# Designing a nanobody against HpaR

The target is the homoprotocatechuate degradation operon regulator HpaR from the Telluria group.

Target sequence: MAKKIKYRNLPNLLLKARDNVLAQFRPIISHFGLTEQQWRILRVLSDAGDLEQREISESCLILGPSLTGVLSRMEDMKLIARTRMEEDQRRVTVRMTALGEKVVDAMSPLVTQQYRNVEQAYGPEMMAEIIALMDRFNSADRNTVAQVKLPGPEQLDPEILQLLK

Starting nanobody, numbered sequentially along the chain: QVQLQESGGGLVQAGGSLRLSCAASGTSSRIYIMGWYRQAPGKEREFVATITRSGNTTYADSVKGRFTISRDNAKNTVYLQMNSLKPEDTAVYYCAVYASPFTTVFELYPYWGQGTQVTVSS

Here is the predicted structure of the unmutated complex.
Amino acid sequence: MAKKIKYRNLPNLLLKARDNVLAQFRPIISHFGLTEQQWRILRVLSDAGDLEQREISESCLILGPSLTGVLSRMEDMKLIARTRMEEDQRRVTVRMTALGEKVVDAMSPLVTQQYRNVEQAYGPEMMAEIIALMDRFNSADRNTVAQVKLPGPEQLDPEILQLLK
Amino acid sequence: QVQLQESGGGLVQAGGSLRLSCAASGTSSRIYIMGWYRQAPGKEREFVATITRSGNTTYADSVKGRFTISRDNAKNTVYLQMNSLKPEDTAVYYCAVYASPFTTVFELYPYWGQGTQVTVSS
């Protein structure tokens, strides 16, 4: 079947690349009873200290509604504690508990060792090039990307318009 | 920890050439990638070129065919030969180095020089 879009599916390629690396750590994360999102939050708190919920959302790329549920679960697991600001109860500060710290401490040497294994398998020069390229890619000004003009309703098939309702 | 000393900038007429160098010192860190970025007034810093330890190079499209990056691994020094210079090449040129204090790339961090001015007059 002829392809309707002649470009490679870049978002999917990047998703597969991310999963390729993440898969190498999944056994460690699962061994400690965590999801990838929960580990991501613990990692950020370990690196940065106590954070507001908005800061975690931005750093971990977890949307606010989803993050509230993830944090609630982690609080039930006794890994974190949330504190509402006395002057603005909509602002929430998140910190690791002593148990959360113990989990990170136990996982850290295993995670470090697995990073070494990944580097050896892919090669240190290739990994350095990926890191440098991702830094460059992530710092690019996305405002320089021109946007296509979207068709108005009169240019769309009525069945498509029905879907949008 | 990584200390970067850039040199070779200056004023040159359009069509002319300059050679930038940047020496990295002050560390036992392993240097994986060396390169150059530039920033023109009122613009964001942009990628120019990089080179790996094995000599693999990458260039921005705007400089391909005119600029050549090279490195001397023994001296931890990167060079940028800039030929056929245009007024739009006018910028502060920054040395960039990706280095790790360990023998692994997963503690790899970018380090930046102070910059050297390149001005191309018409």

All structures and binding outcomes here are computed predictions, not measurements.

## The CDR loops against the target's helices

Trial 1 makes the CDR3 substitutions Phe106→Ile/Leu108→Phe in the starting design, the initial running best. Phe106 rests against target Tyr115, and Leu108 against target Ala128 and Ile131. Relative to the running best, the variant is predicted to bind worse and is dropped. Its placement on the target is uncertain, so new contacts cannot be read. Both positions stay hydrophobic, suggesting that shape matters at one or both.

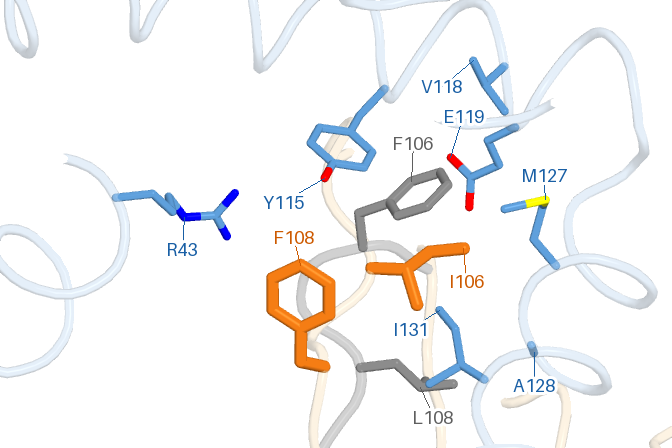
Phe106→Ile/Leu108→Phe near target Tyr115, Ala128 and Ile131, with old side chains gray, new ones orange and target residues blue. In every panel, a dashed line is a polar contact in that particular model; only those that persist from model to model count as bonds in the text.

Trial 2 tests Tyr32→Leu/Ile33→Val in CDR1. Both original residues touch target Ala128, and Ile33 also meets target Glu129. The model says the pair weakens the interface, and it is discarded. No reliable binding geometry emerges, but smaller side chains may cover the little alanine less completely.

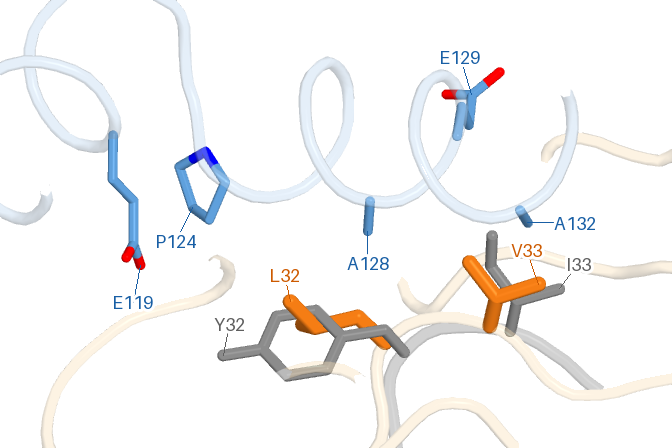
Tyr32→Leu/Ile33→Val near target Ala128 and Glu129.

Trial 3 introduces Thr52→Ile/Thr58→Val in CDR2. Thr52 hydrogen-bonds to target Glu125 and lies against target Glu129, while Thr58 only grazes target Arg136. In this variant, predicted recognition is poorer than in the running best, which stands. The complex is poorly defined. Both substitutions remove a hydroxyl, and losing the bonded one at position 52 may contribute.

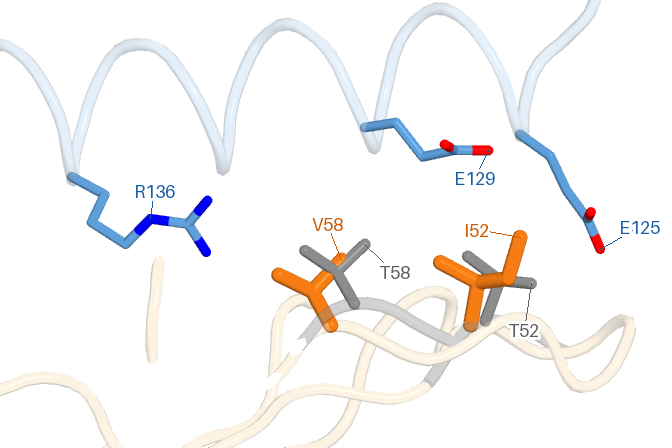
Thr52→Ile/Thr58→Val near target Glu125, Glu129 and Arg136.

Trial 4 combines Tyr32→Arg/Arg53→Val. Tyr32 covers target Ala128, and the backbone of Arg53 hydrogen-bonds to target Glu125. The variant is expected to bind worse than the running best and is set aside. It has no dependable docked position. Losing either the aromatic ring or a positive charge near the target's glutamate could be responsible.

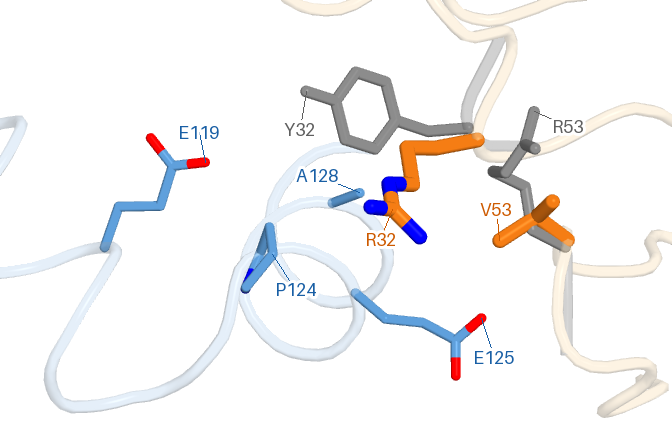
Tyr32→Arg/Arg53→Val laid onto the earlier design's pose, near target Glu125 and Ala128.

Trial 5 tries Thr104→Lys/Val105→Ile in CDR3. Thr104 touches target Glu119. Val105 bonds to that glutamate through its backbone and nestles among target Pro124, Met127, Ala128 and Ile131. The model predicts a weaker interface, so neither substitution is kept. The variant cannot be placed with confidence. Although lysine complements glutamate in charge, this closely fitted loop may lack room for one or both larger residues.

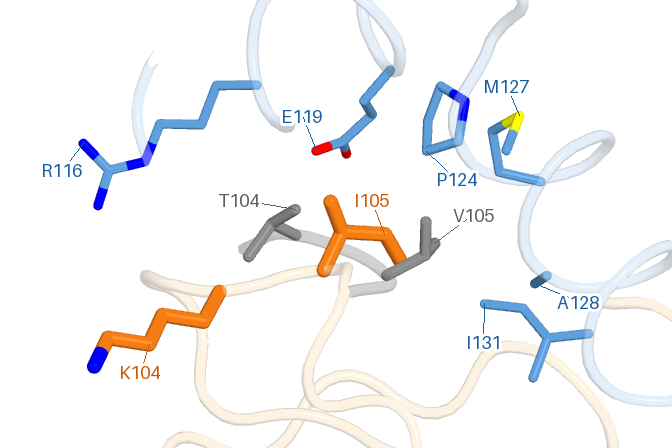
Thr104→Lys/Val105→Ile near target Glu119, Pro124, Met127 and Ile131.

## Around target Asp135 and Glu129

Trial 6 makes the single CDR3 substitution Tyr98→Phe. Tyr98 lies against target Ala132 and Asp135 and hydrogen-bonds to the aspartate. Computed recognition is poorer than in the running best, and tyrosine stays. The new contacts are unresolved, but phenylalanine lacks only the hydroxyl, so the bond to target Asp135 probably matters.

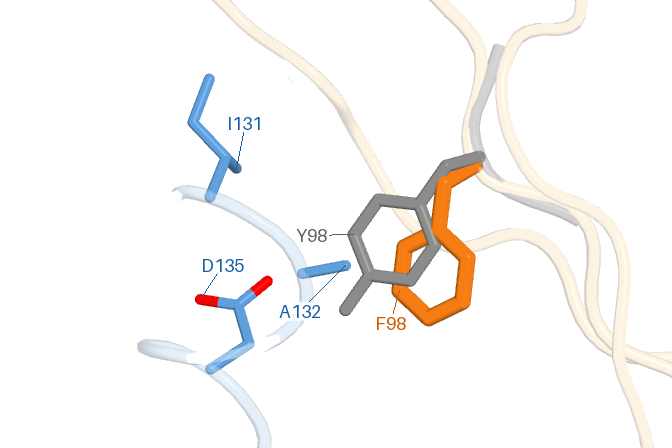
Tyr98→Phe laid onto the earlier design's pose, near target Ala132 and Asp135.

Trial 7 pairs Asn56→Tyr/Tyr98→His. Asn56, in CDR2, hydrogen-bonds to target Glu129, as Tyr98 does to target Asp135. Relative to the running best, predicted binding is worse, and the pair is dropped. No trustworthy pose results. Both new residues can donate hydrogen bonds, but their altered reach may misplace the donors.

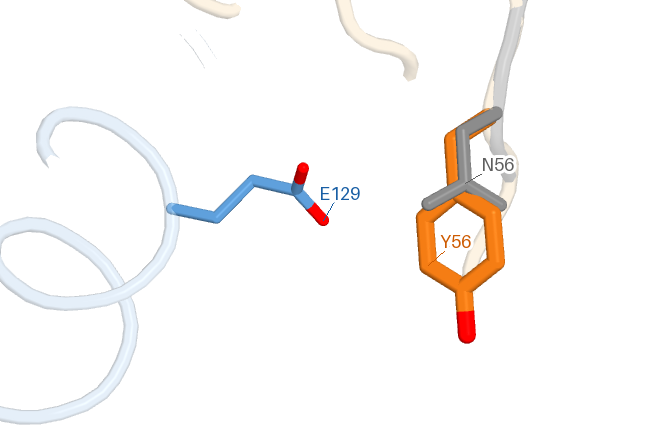
Asn56→Tyr, from the pair, laid onto the earlier design's pose near target Glu129.

Trial 8 tests Tyr98→Leu/Leu108→Met, changing the residue bonded to target Asp135 and one that touches target Ala128 and Ile131. The model says this weakens the interface, leaving the running best unchanged. The docking is again uncertain. Leucine cannot hydrogen-bond to the aspartate, which could explain the result without implicating methionine.

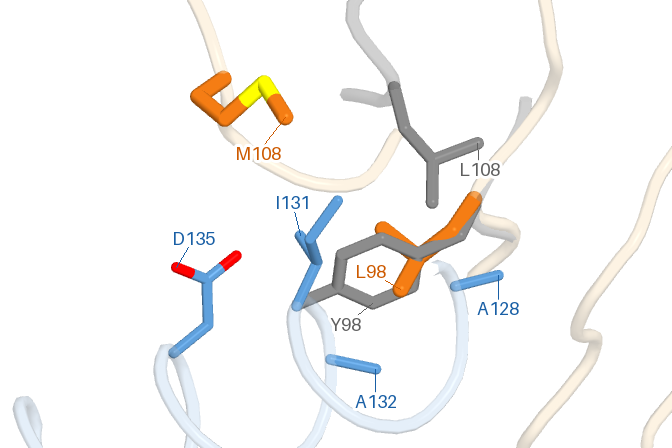
Tyr98→Leu/Leu108→Met laid onto the earlier design's pose, near target Ala128, Ile131 and Asp135.

Trial 9 introduces Asn56→Arg/Phe102→Gly. Asn56 hydrogen-bonds to target Glu129, whereas Phe102, in CDR3, makes no lasting contact. Predicted recognition is greatly improved, and this variant becomes the running best. Arg56 forms a salt bridge with target Glu129, Gly102 remains out of contact, and Val105 loses touch with target Pro124. The charge pair is the likeliest reason for the gain, though glycine could also help by changing the loop's conformation.

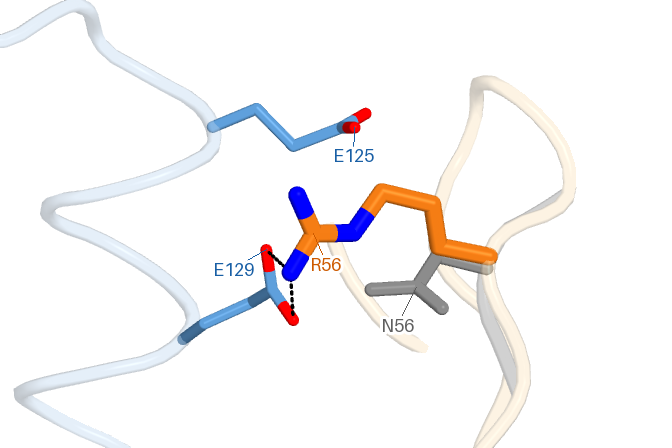
Asn56→Arg, from the pair, near target Glu125 and Glu129.

Trial 10 applies Tyr98→Phe/Thr103→Arg to this design. Tyr98 still bonds to target Asp135, and Thr103, in CDR3, brushes target Glu119. Relative to the running best, the variant is predicted to bind far worse and is discarded. Its pose is unreliable. The missing hydroxyl is a plausible cause, as in trial 6, while the arginine's effect cannot be separated.

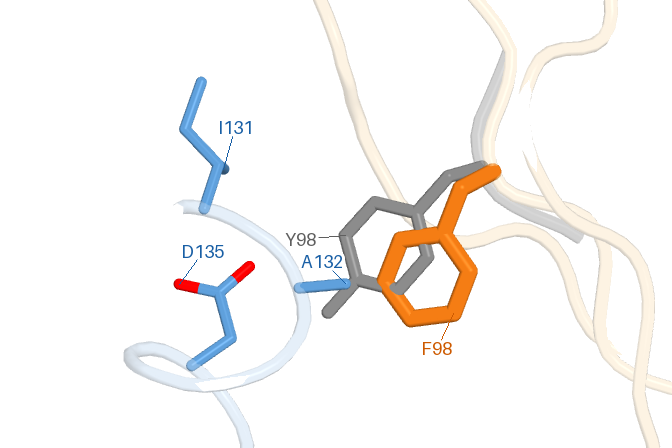
Tyr98→Phe, from the pair, near target Ala132 and Asp135.

Trial 11 combines Thr52→Ser/Tyr98→Ala. Thr52 touches target Glu129 and bonds to target Glu125, while Tyr98 meets target Ala132 and Asp135. The model says the pair greatly weakens the interface, and it is not kept. No clear arrangement emerges. Serine retains a hydroxyl, whereas alanine loses both ring and hydroxyl, making position 98 the stronger suspect.

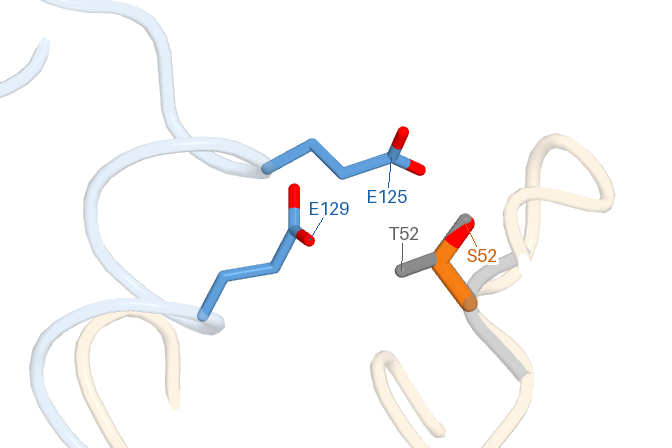
Thr52→Ser, from the pair, laid onto the earlier design's pose near target Glu125 and Glu129.

## Around target Glu119 and Glu125

Trial 12 tries Ser54→Lys/Thr104→Ser. Ser54, in CDR2, bonds to target Glu125 through both backbone and side chain, and Thr104 now hydrogen-bonds to target Glu119. Modelled recognition is improved, making this the running best. Ser104 keeps its hydrogen bond, while Lys54 finds no steady partner. Thr52 lets go of target Glu125, Arg53 forms a salt bridge with that glutamate, and Tyr32 and Val105 gain contact with target Pro124. The benefit may come from this rearrangement and the added positive charge near an acidic surface, but neither substitution can be credited alone.

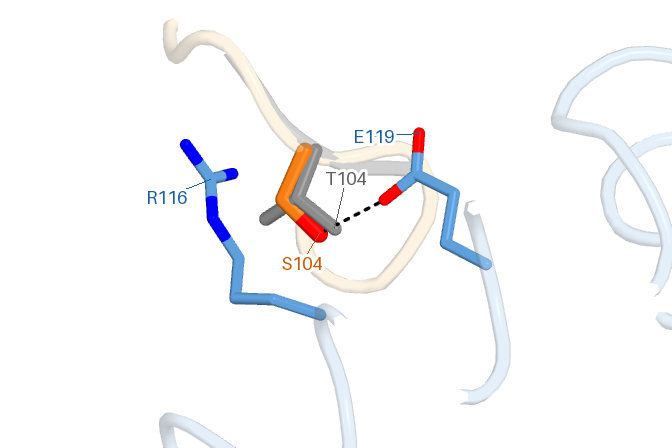
Thr104→Ser, from the pair, near target Arg116 and Glu119.

Trial 13 makes Thr52→Ile/Ser104→Asp. Thr52 now rests only against target Glu129, and Ser104 bonds to target Glu119. Relative to the running best, expected binding is far worse, so the pair is dropped. Ile52 preserves its contact, but Asp104 puts a negative charge beside target Glu119 in place of the hydrogen bond. Repulsion is the likely main cost.

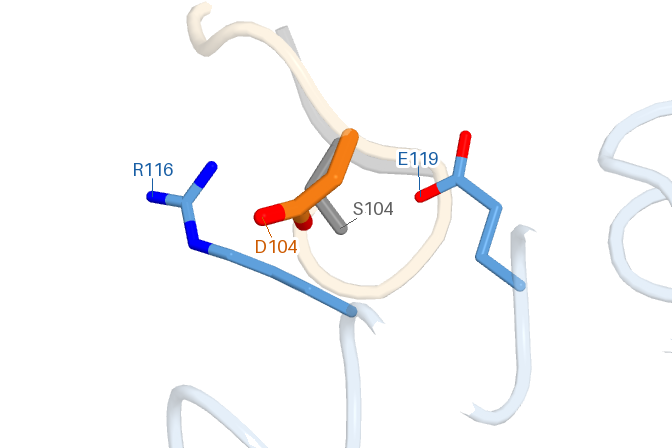
Ser104→Asp, from the pair, near target Arg116 and Glu119.

Trial 14 tests Arg56→Asn/Phe106→Trp. Arg56 holds the salt bridge to target Glu129, and Phe106 by now sits among target Tyr115, Val118, Glu119, Met127 and Ile131. The model says the pair weakens the interface, and the running best stands. Trp106 keeps those neighbors and adds a hydrogen bond to the backbone of target Tyr115, but Asn56 scarcely reaches target Glu129. Losing the salt bridge probably outweighs anything tryptophan offers, consistent with trial 9.

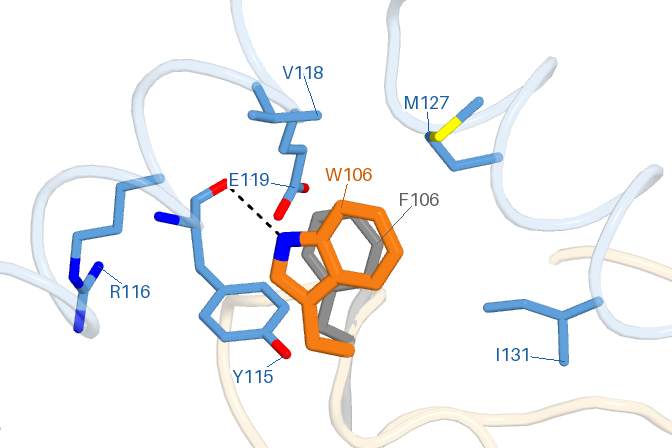
Phe106→Trp, from the pair, near target Tyr115, Val118, Met127 and Ile131.

Trial 15 makes Ser104→Glu alone, replacing the hydroxyl bonded to target Glu119. Predicted recognition is far poorer than in the running best, and serine stays. The variant has no well-defined pose, but the result supports the inference from trial 13 that an acid here repels the target's glutamate.

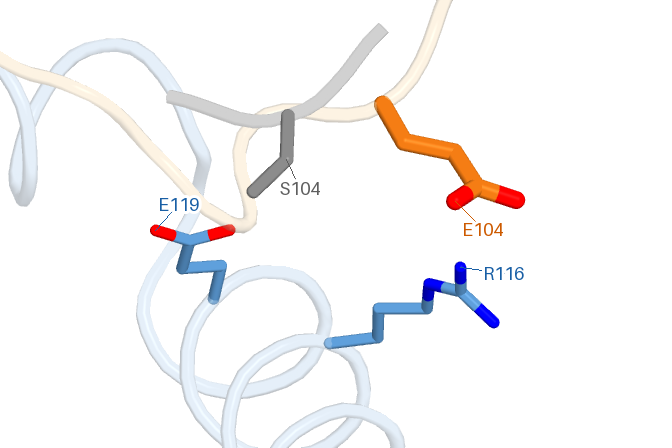
Ser104→Glu near target Arg116 and Glu119.

## Around target Ala128

Trial 16 introduces Tyr32→Gly/Thr52→Ile. Tyr32 lies against target Pro124 and Ala128, and Thr52 against target Glu129. Relative to the running best, the variant is computed to bind far worse and is set aside. Gly32 makes no persistent contact, while Ile52 touches target Glu125 and Glu129. The salt bridge to target Glu125 passes from Arg53 to Lys54, and Leu108 loses target Ile131. Removing the ring plausibly unsettles the packing, although isoleucine may share responsibility, since every variant carrying it at position 52 has fared worse.

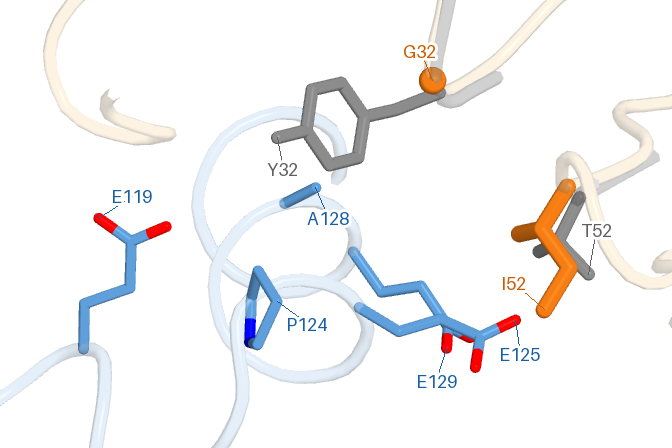
Tyr32→Gly/Thr52→Ile near target Pro124, Glu125, Ala128 and Glu129.

Trial 17 makes Leu108→Met alone, where leucine touches target Ala128 and Ile131. The model says this strengthens the interface, and it becomes the running best. Met108 keeps the same partners, Lys54 comes to rest against target Glu125, and Tyr32 slips away from target Pro124. The contacts do not clearly explain the gain, though flexible, unbranched methionine may fit this hydrophobic patch more comfortably. The result also suggests that the loss in trial 8 came from Tyr98→Leu.

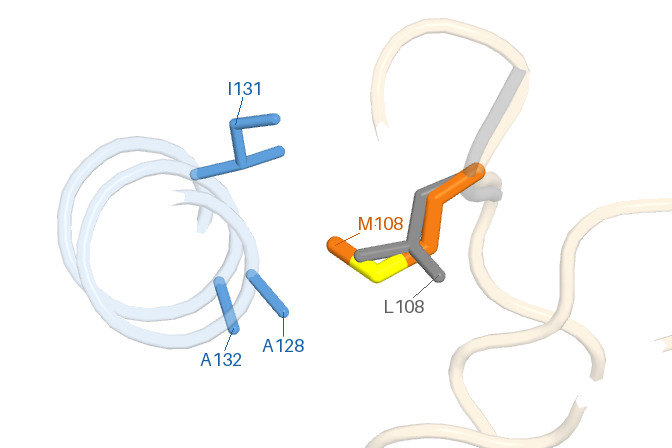
Leu108→Met near target Ala128, Ile131 and Ala132.

## What the target wants from a binder

The overall best design carries Ser54→Lys/Asn56→Arg/Phe102→Gly/Thr104→Ser/Leu108→Met. It is predicted to bind far better than the starting nanobody, with a confidently modelled interface.

Final sequence: QVQLQESGGGLVQAGGSLRLSCAASGTSSRIYIMGWYRQAPGKEREFVATITRKGRTTYADSVKGRFTISRDNAKNTVYLQMNSLKPEDTAVYYCAVYASPGTSVFEMYPYWGQGTQVTVSS

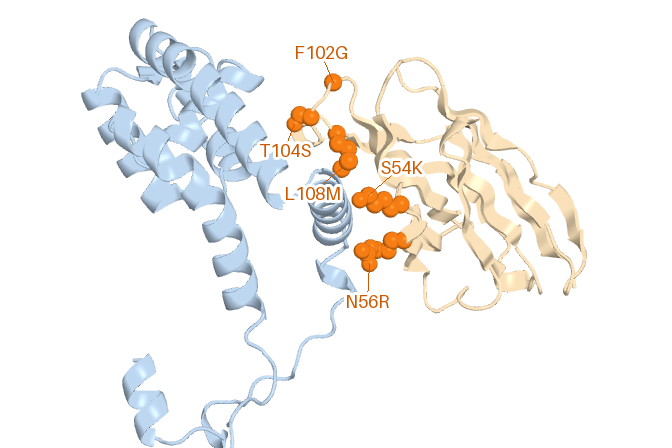
The final complex, with the target pale blue, the binder pale orange and side chains that differ from the start as orange spheres.

The predictions favor a binder that covers a hydrophobic helical patch and complements the acids around it. Binder Val105, Phe106 and Met108 together cover target Tyr115, Val118, Pro124, Met127, Ala128 and Ile131, with methionine preferred to leucine at 108. Binder Tyr32 and Ile33 add cover over target Ala128.

Among the polar contacts, the predictions favor arginines at binder positions 53 and 56, facing target Glu125 and Glu129, with Lys54 alongside and threonine retained at 52. They also favor tyrosine at 98 for target Asp135 and a small hydroxyl side chain at 104 for target Glu119. Support for the CDR2 choices comes only from paired substitutions.

The clearest things to avoid are an acid at binder position 104 and loss of the Tyr98 hydroxyl. Replacing Tyr32 or putting isoleucine at 52 also looks unfavorable, though neither is tested alone. Positive charge is no general remedy, since variants carrying Arg32, Arg103 or Lys104 are all predicted to bind worse. It appears most useful in CDR2, within reach of the target's glutamates.